# Designing a minibinder against bacterial inosine-5-monophosphate dehydrogenase

The target is a bacterial inosine-5-monophosphate dehydrogenase.

Target sequence: MRVRDVMAGKSRAVHTIDARQTAEDAIVRMTEQQASALIVMDGDMPVGIFTERDVLRCHVAWRDRLFREMPLKEAMTDNLIVAQLDDLVSSAMAMMIKADIRHLPVVRDGRIDGMLTISDLVKHHVGELTAELHYLQEYITDLQDAVHD

Starting binder: GPETPPERLARFMRETRERYEAQGGEIAKVQVISRKRREDDDDPDDYEYEFRAYPLEEFEGVERANR

Predicted starting complex, target first:
């Protein structure tokens, strides 16, 4: 199973924000878009990521500063770990667990083309379990019908 | 024309995948690092980008990444 298989069942929309904006702008956008993370962009390139964890970190680290006074260049996480569509899901999961990553941007042709999250992995596993349950239910029904005859 | 930053990332990721797969390895972890090129340059393209790749089996803790 490859990252592209998980991405096929979800929106490819990625929520972004300009690097010249503030942490307050990011928080407002995250709330308006119901997004737990934004990719911080300078033109066509990602320069960082801003997440709910970053909100907490910034609040604790700069207790006396207002979010509207925090440039995203200072507030963001500026070391991105990314995935490709052809990566194995198992490898992506292992990396996310080992590095405590909740958001893994997906890159195609050098551009952000989606985001892999823990929720996406959970939804995928639930879907597989549901399909297995339906298969087993049909199998049991077929066995019951054979006994009845 | 000159290679843009997204084109550089695409080439880096392709070449890294090819190299790693030729050695029988799994896909490397790819890290994108950005640094401001010049303080006095207001150009939107004033960032320099560094790309790094790590073998998955040689993972080491990454401080403040994608959290």
């Amino acid at each position: 199973m490859r990252v592209r298989d998980v991405m096929a069942g979800k929106s490819r929309a990625v929520h972004t924000i300009d690097a010249r904006q503030t942490a307050e702008d990011a928080i407002v956008r995250m709330t308006e878009q119901q997004a737990s993370a934004l990719i911080v962009m300078d033109g066509d390139m990602p320069v960082g990521i801003f997440t709910e964890r970053d909100v907490l970190r910034c609040h604790v680290a700069w207790r006396d500063r207002l979010f509207r006074e925090m440039p995203l260049k200072e507030a963001m996480t500026d070391n991105l770990i990314v995935a490709q569509l052809d990566d194995l899901v198992s490898s992506a999961m292992a990396m996310m667990i080992k590095a405590d990553i909740r958001h893994l941007p997906v890159v195609r042709d050098g551009r952000i083309d989606g985001m892999l999250t823990i929720s996406d992995l959970v939804k995928h596993h639930v879907g597989e379990l549901t399909a297995e349950l339906h298969y087993l239910q049909e199998y049991i029904t077929d066995l019951q019908d054979a006994v009845h005859d | 024309g000159p290679e843009t930053p997204p084109e550089r990332l695409a080439r880096f990721m392709r070449e890294t995948r090819e190299r790693y797969e030729a050695q029988g390895g799994e896909i490397a972890k790819v890290q994108v690092i950005s640094r401001k090129r010049r303080e006095d340059d207001d150009d939107p393209d004033d960032y320099e980008y560094e790309f790094r790749a790590y073998p998955l089996e040689e993972f080491e803790g990454v401080e403040r990444a994608n959290r």

All structures here, and every gain, loss or lack of change, are computed rather than measured.

## The binder's strands and loops

The first candidate combines Y47W and L56D. Binder Tyr47 rests against target Lys73, and binder Leu56 against target Ser91 and Met95. The pair is predicted to bind far worse and is dropped. No reliable pose emerges. A charge beside methionine or an oversized ring could be responsible, but the effects cannot be separated.

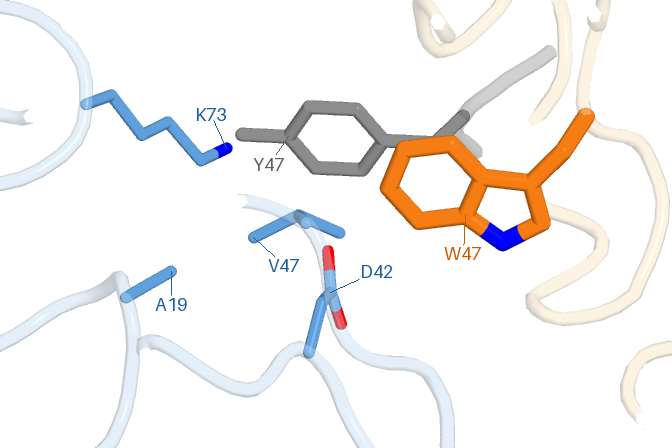
Y47W near target Ala19, Asp42, Val47 and Lys73, with the old side chain gray, the new one orange and target residues blue. Throughout, dashed lines are the polar contacts of just the one model drawn; the discussion ignores those that don't recur across predictions.

Next comes K29D, at a lysine lying against target Ile81 and Met95. It is computed to be strongly unfavorable, so the starting design stays. Again the binder finds no convincing placement. Lysine can offer its hydrocarbon stem to a greasy surface, whereas aspartate probably forces a charge too close to it.

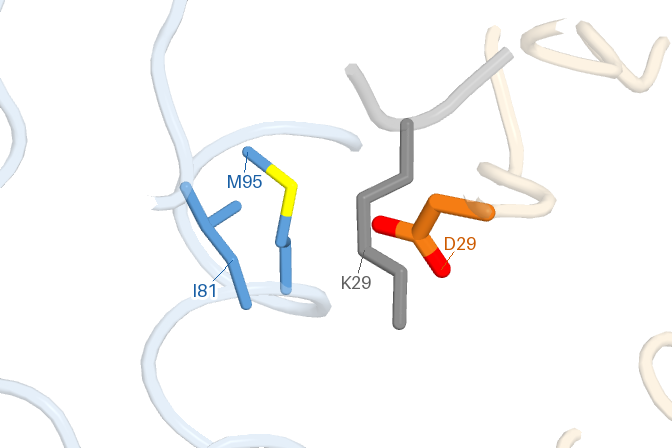
K29D with target Ile81 and Met95.

R17Q, I33R, Y49F and R67E arrive together. Binder Arg17 touches target Asp86 and forms a salt bridge with Asp87, while binder Ile33 grazes target Asp78 and Asn79. Binder Tyr49 covers target Met45 and Val47, and binder Arg67 sits against the like-charged target Arg53. The set is predicted to be neutral and is not kept. Gln17 loses the salt bridge, Arg33 reaches target Asn79, Phe49 keeps the tyrosine's packing, and Glu67 only brushes its neighbors. Relief of charge repulsion may offset the lost bridge.

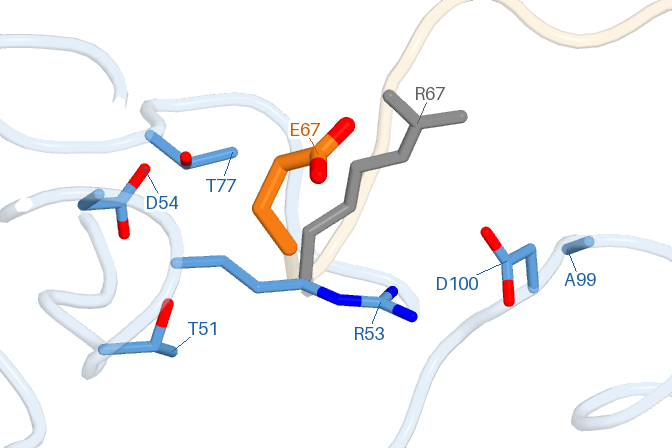
R67E with target Thr51, Arg53, Asp54, Thr77, Ala99 and Asp100.

The next candidate carries V32I and F59L. Binder Val32 makes a backbone hydrogen bond with target Leu80, and binder Phe59 lies on target Lys98 and Ala99. This one is predicted to strengthen binding and becomes the running best. Ile32 keeps the backbone bond and adds packing on target Val82, while Leu59 retains only target Lys98. Better hydrophobic filling beside the paired strands is a plausible cause, though neither replacement is tested alone.

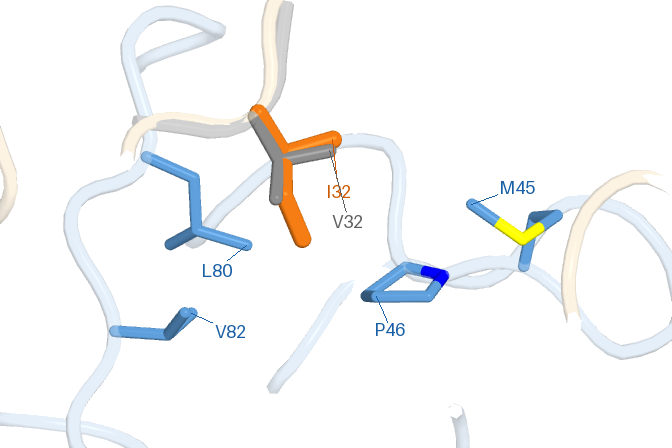
V32I with target Met45, Pro46, Leu80 and Val82.

## Around target Ser91, Lys73 and Lys98

P5Q and L56G replace a proline touching target Met45 and a leucine now touching target Ser91. Predicted binding is about the same, and the running best stands. Gln5 still meets target Met45, while Gly56 has no lasting contact. The leucine therefore looks dispensable, although small rearrangements elsewhere may compensate.

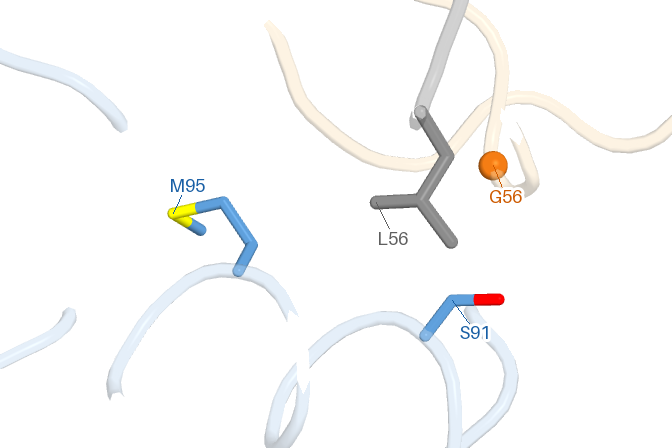
L56G with target Ser91 and Met95.

K36R lengthens a binder residue that just reaches target Lys73. The replacement is computed to make no real difference and is left behind. Arg36 does settle against that lysine, but bringing positive charges together may cancel any packing gain.

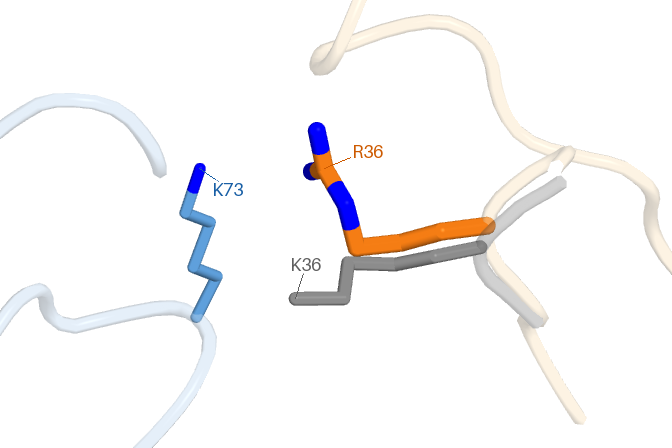
K36R with target Lys73.

Another candidate brings I32Y, Y49I, L56W and L59Q. Binder Ile32 pairs with target Leu80 and touches Val82. Binder Tyr49 hydrogen-bonds to target Asp42 and covers Met45 and Val47, while binder Leu56 and Leu59 meet target Ser91 and Lys98, respectively. The combination is predicted to be neutral, so none of it carries forward.

Tyr32 keeps the backbone pairing and hydrogen-bonds to the backbone of target Pro46. Trp56 spreads over target Asp87, Ser91, Ala92 and Met95, and Gln59 stays on target Lys98. Ile49, however, retains only target Met45, so gains and losses may balance.

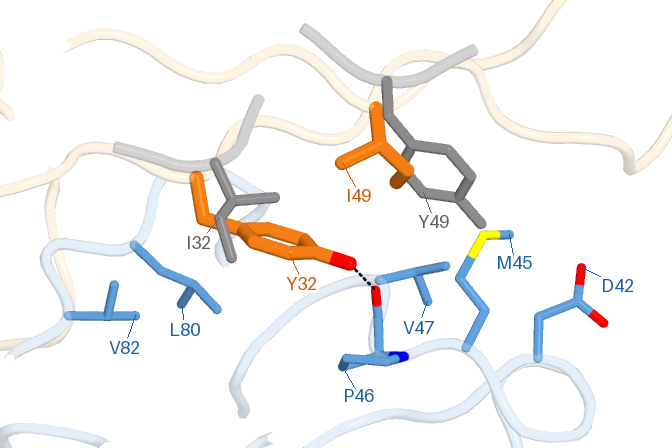
I32Y and Y49I with target Asp42, Met45, Pro46, Val47, Leu80 and Val82.

With Y47F and L59Y, the residues replaced are a tyrosine now lying on target Asp42 and Val47 and the leucine on target Lys98. The candidate is predicted to bind no better or worse and is set aside. Phe47 adds target Ala19, Lys73 and Met76 to its neighbors, and Tyr59 moves onto target Ile81, Met95 and Ala99. The wider contacts do not explain the flat result.

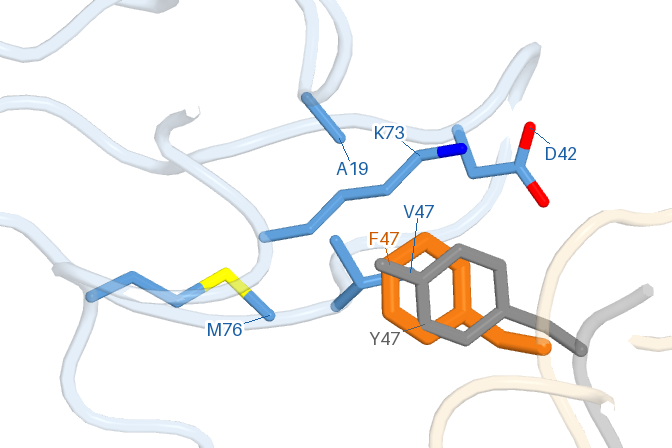
Y47F with target Ala19, Asp42, Val47, Lys73 and Met76.

K36F returns to the binder lysine that skims target Lys73. Its computed effect is neutral, and Lys36 stays. Phe36 leans on the target lysine as arginine does, but without a charge. Since neither helps, this contact probably contributes little.

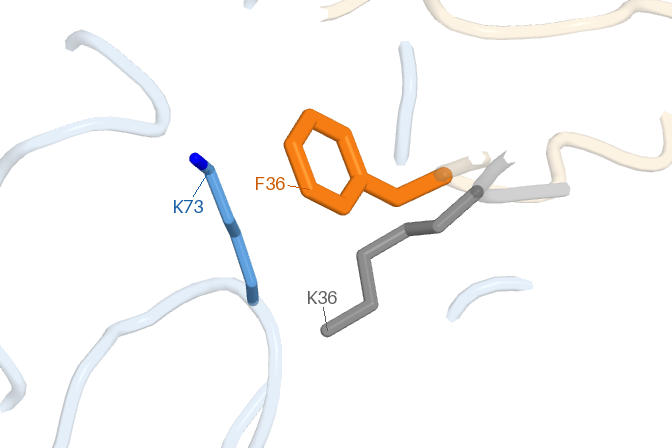
K36F with target Lys73.

I33L alters a binder strand residue in marginal contact with target Asp78. Binding is predicted to hold steady, and the replacement is not adopted. Leu33 rests on target Asn79, while binder Leu59 loses target Lys98. These polar target neighbors likely offer little reward for reshaping a hydrophobic side chain.

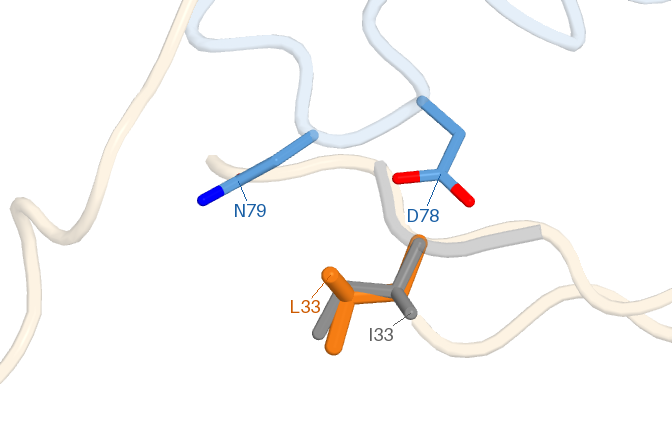
I33L with target Asp78 and Asn79.

Y47L and L59I again change the tyrosine on target Asp42 and Val47 and the leucine on target Lys98. The pair is computed to be neither favorable nor unfavorable, leaving the running best in place. Leu47 touches target Asp42 and Lys73, and Ile59 touches target Met95 and Lys98. An aromatic ring seems unnecessary at binder position 47.

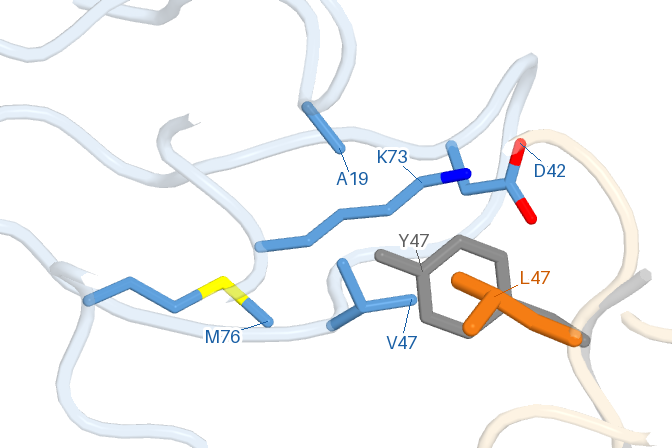
Y47L with target Ala19, Asp42, Val47, Lys73 and Met76.

L59M changes only the leucine against target Lys98. It is predicted to be neutral and is not retained. Met59 makes just glancing contact with target Lys98 and Ala99, suggesting that close packing here matters little.

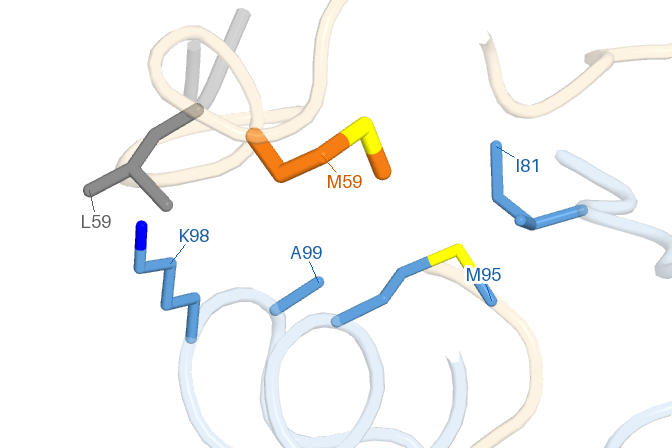
L59M with target Ile81, Met95, Lys98 and Ala99.

## The strand pairing and the Met45 patch

Q31Y replaces a binder glutamine lying on target Ile81. The candidate is predicted to bind better and takes over as the running best. Tyr31 packs against and hydrogen-bonds to target Gln84, and takes over the backbone bond to target Val82 from binder Val30. That valine now touches target Ile81 and Met95, and binder Glu26 gains a salt bridge with target Arg2. The strand appears to slip in register, so the benefit may come from the whole rearrangement.

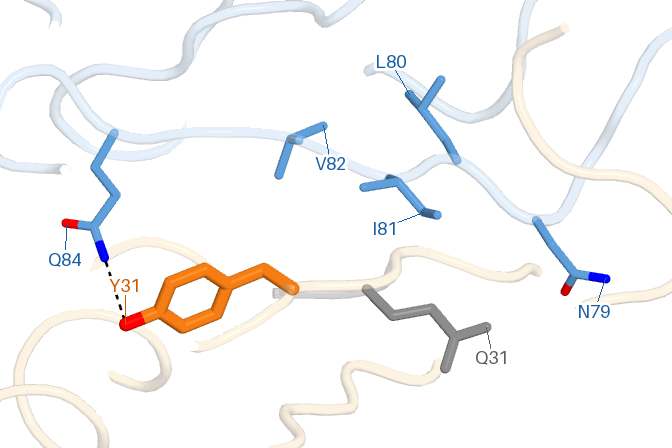
Q31Y with target Asn79, Leu80, Ile81, Val82 and Gln84.

I32M, R35I, E57N and N66I follow as a group. Binder Ile32 now touches target Asn79 and Ile81, binder Arg35 bonds to the backbone of target Lys73, and binder Glu57 grazes target Lys98. Binder Asn66 nestles among target Ile49, Leu80, Ile81 and Ile101, hydrogen-bonding to the backbone of Ile81 and His103. The group is predicted to be deleterious and is discarded.

Ile35 gains packing on target Val47, Asp78 and Leu80 and a backbone bond with Asp78. Met32 is barely in contact, and Asn57 and Ile66 make no stable contact. Isoleucine cannot reproduce asparagine's side-chain hydrogen bonds, making N66I a reasonable but unproven suspect.

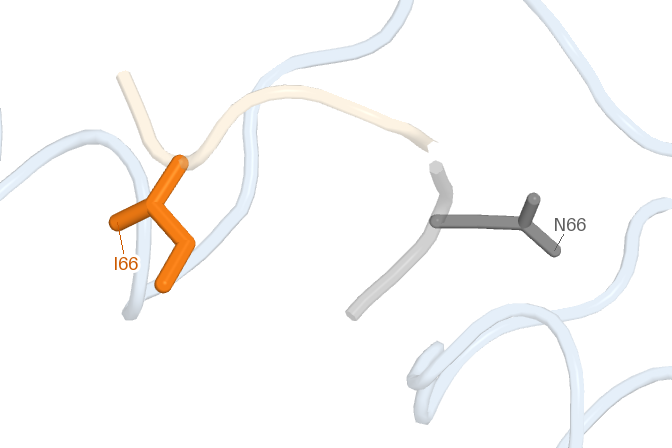
N66I, with the earlier binder laid onto the new pose and no target residue near enough to be drawn.

The next candidate combines K29G, Y31Q, D46S and E63P. Binder Lys29 now only brushes target Met95, and binder Tyr31 engages target Val82 and Gln84. Binder Asp46 and Glu63 have no consistent target partner. The set is computed to be favorable and becomes the running best.

The pose shifts, and the restored Gln31 touches target Ile81 and hydrogen-bonds to Asn79. Gly29 lightly contacts target Ile81, Val82 and Met95, Pro63 skims target Asn79 and Ala99, and Ser46 stays clear. Glycine may make room and proline may stiffen its loop, but neither can be credited alone. Tolerance of glycine suggests that the earlier trouble with K29D comes from introducing aspartate more than from losing lysine.

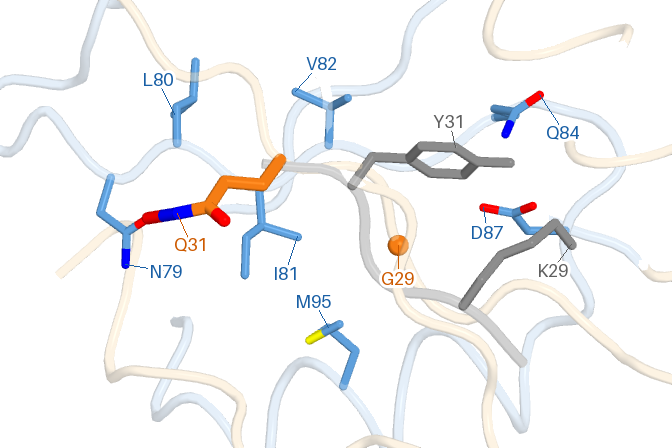
Y31Q and K29G with target Asn79, Leu80, Ile81, Val82, Gln84, Asp87 and Met95.

Y49L and F51W change neighboring binder aromatics. Both lie on target Met45, and Tyr49 also touches target Val47 and hydrogen-bonds to Asp42. This pair is predicted to weaken binding and is rejected. Leu49 keeps only target Met45, Trp51 loses steady contact, and binder Pro6 also leaves that methionine. Poorer coverage of the patch is a likely cause. Because Ile49 loses the same contacts in a neutral candidate, the tryptophan may matter more, though neither replacement is isolated.

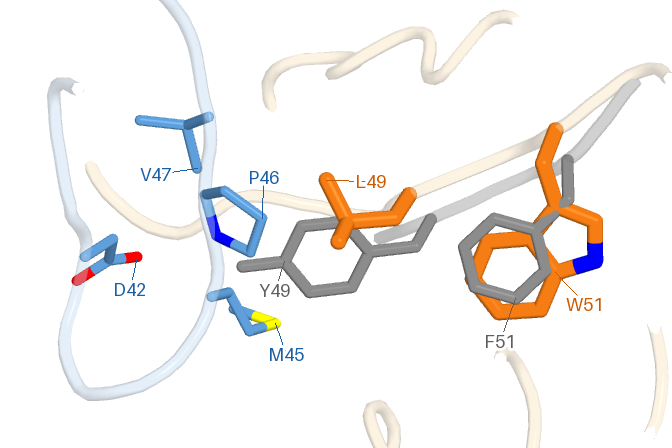
Y49L and F51W with target Asp42, Met45, Pro46 and Val47.

## What this target wants

The overall best carries K29G, V32I, D46S, F59L and E63P, with position 31 back to glutamine. It is predicted to bind far better than the start, in a confidently modelled pose.

Final binder: GPETPPERLARFMRETRERYEAQGGEIAGVQIISRKRREDDDDPDSYEYEFRAYPLEELEGVPRANR

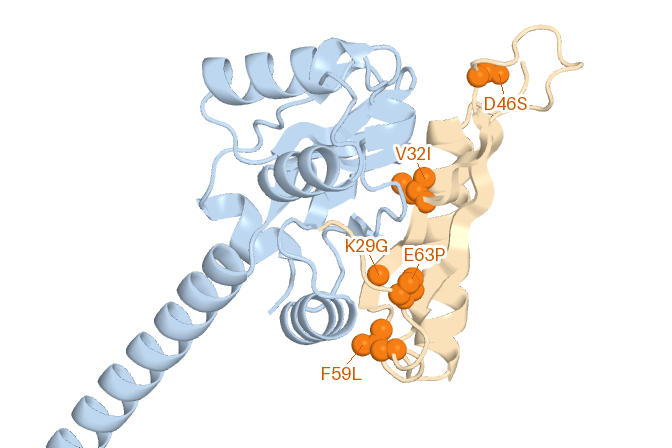
The final complex, with the target pale blue, the binder pale orange and side chains that differ from the start as orange spheres.

The predictions favor a binder strand whose Val30 and Ile32 pair with the backbone of target Val82 and Leu80, with the isoleucine also filling space by target Pro46 and Val82. They favor covering target Met45 and Val47 with hydrophobic groups, notably binder Tyr49 and Phe51. Binder Asn66 appears suited to its pocket because its amide can satisfy the backbone of target Ile81 and His103. Salt bridges from binder Arg17, Glu26, Asp45, Glu60 and Arg64 reach target Asp87, Arg2, Lys73, Lys98 and Asp100, respectively, though none is shown to be essential.

Binder positions 33, 36 and 59 appear tolerant, as do 47 and 56 within limits, and extra contact there brings no evident predicted gain. The clearest thing to avoid is aspartate at binder position 29, beside target Ile81 and Met95, where the best design has glycine. The predictions also disfavor Y47W with L56D, Y49L with F51W, and the group that removes Asn66, although those warnings apply to the combinations.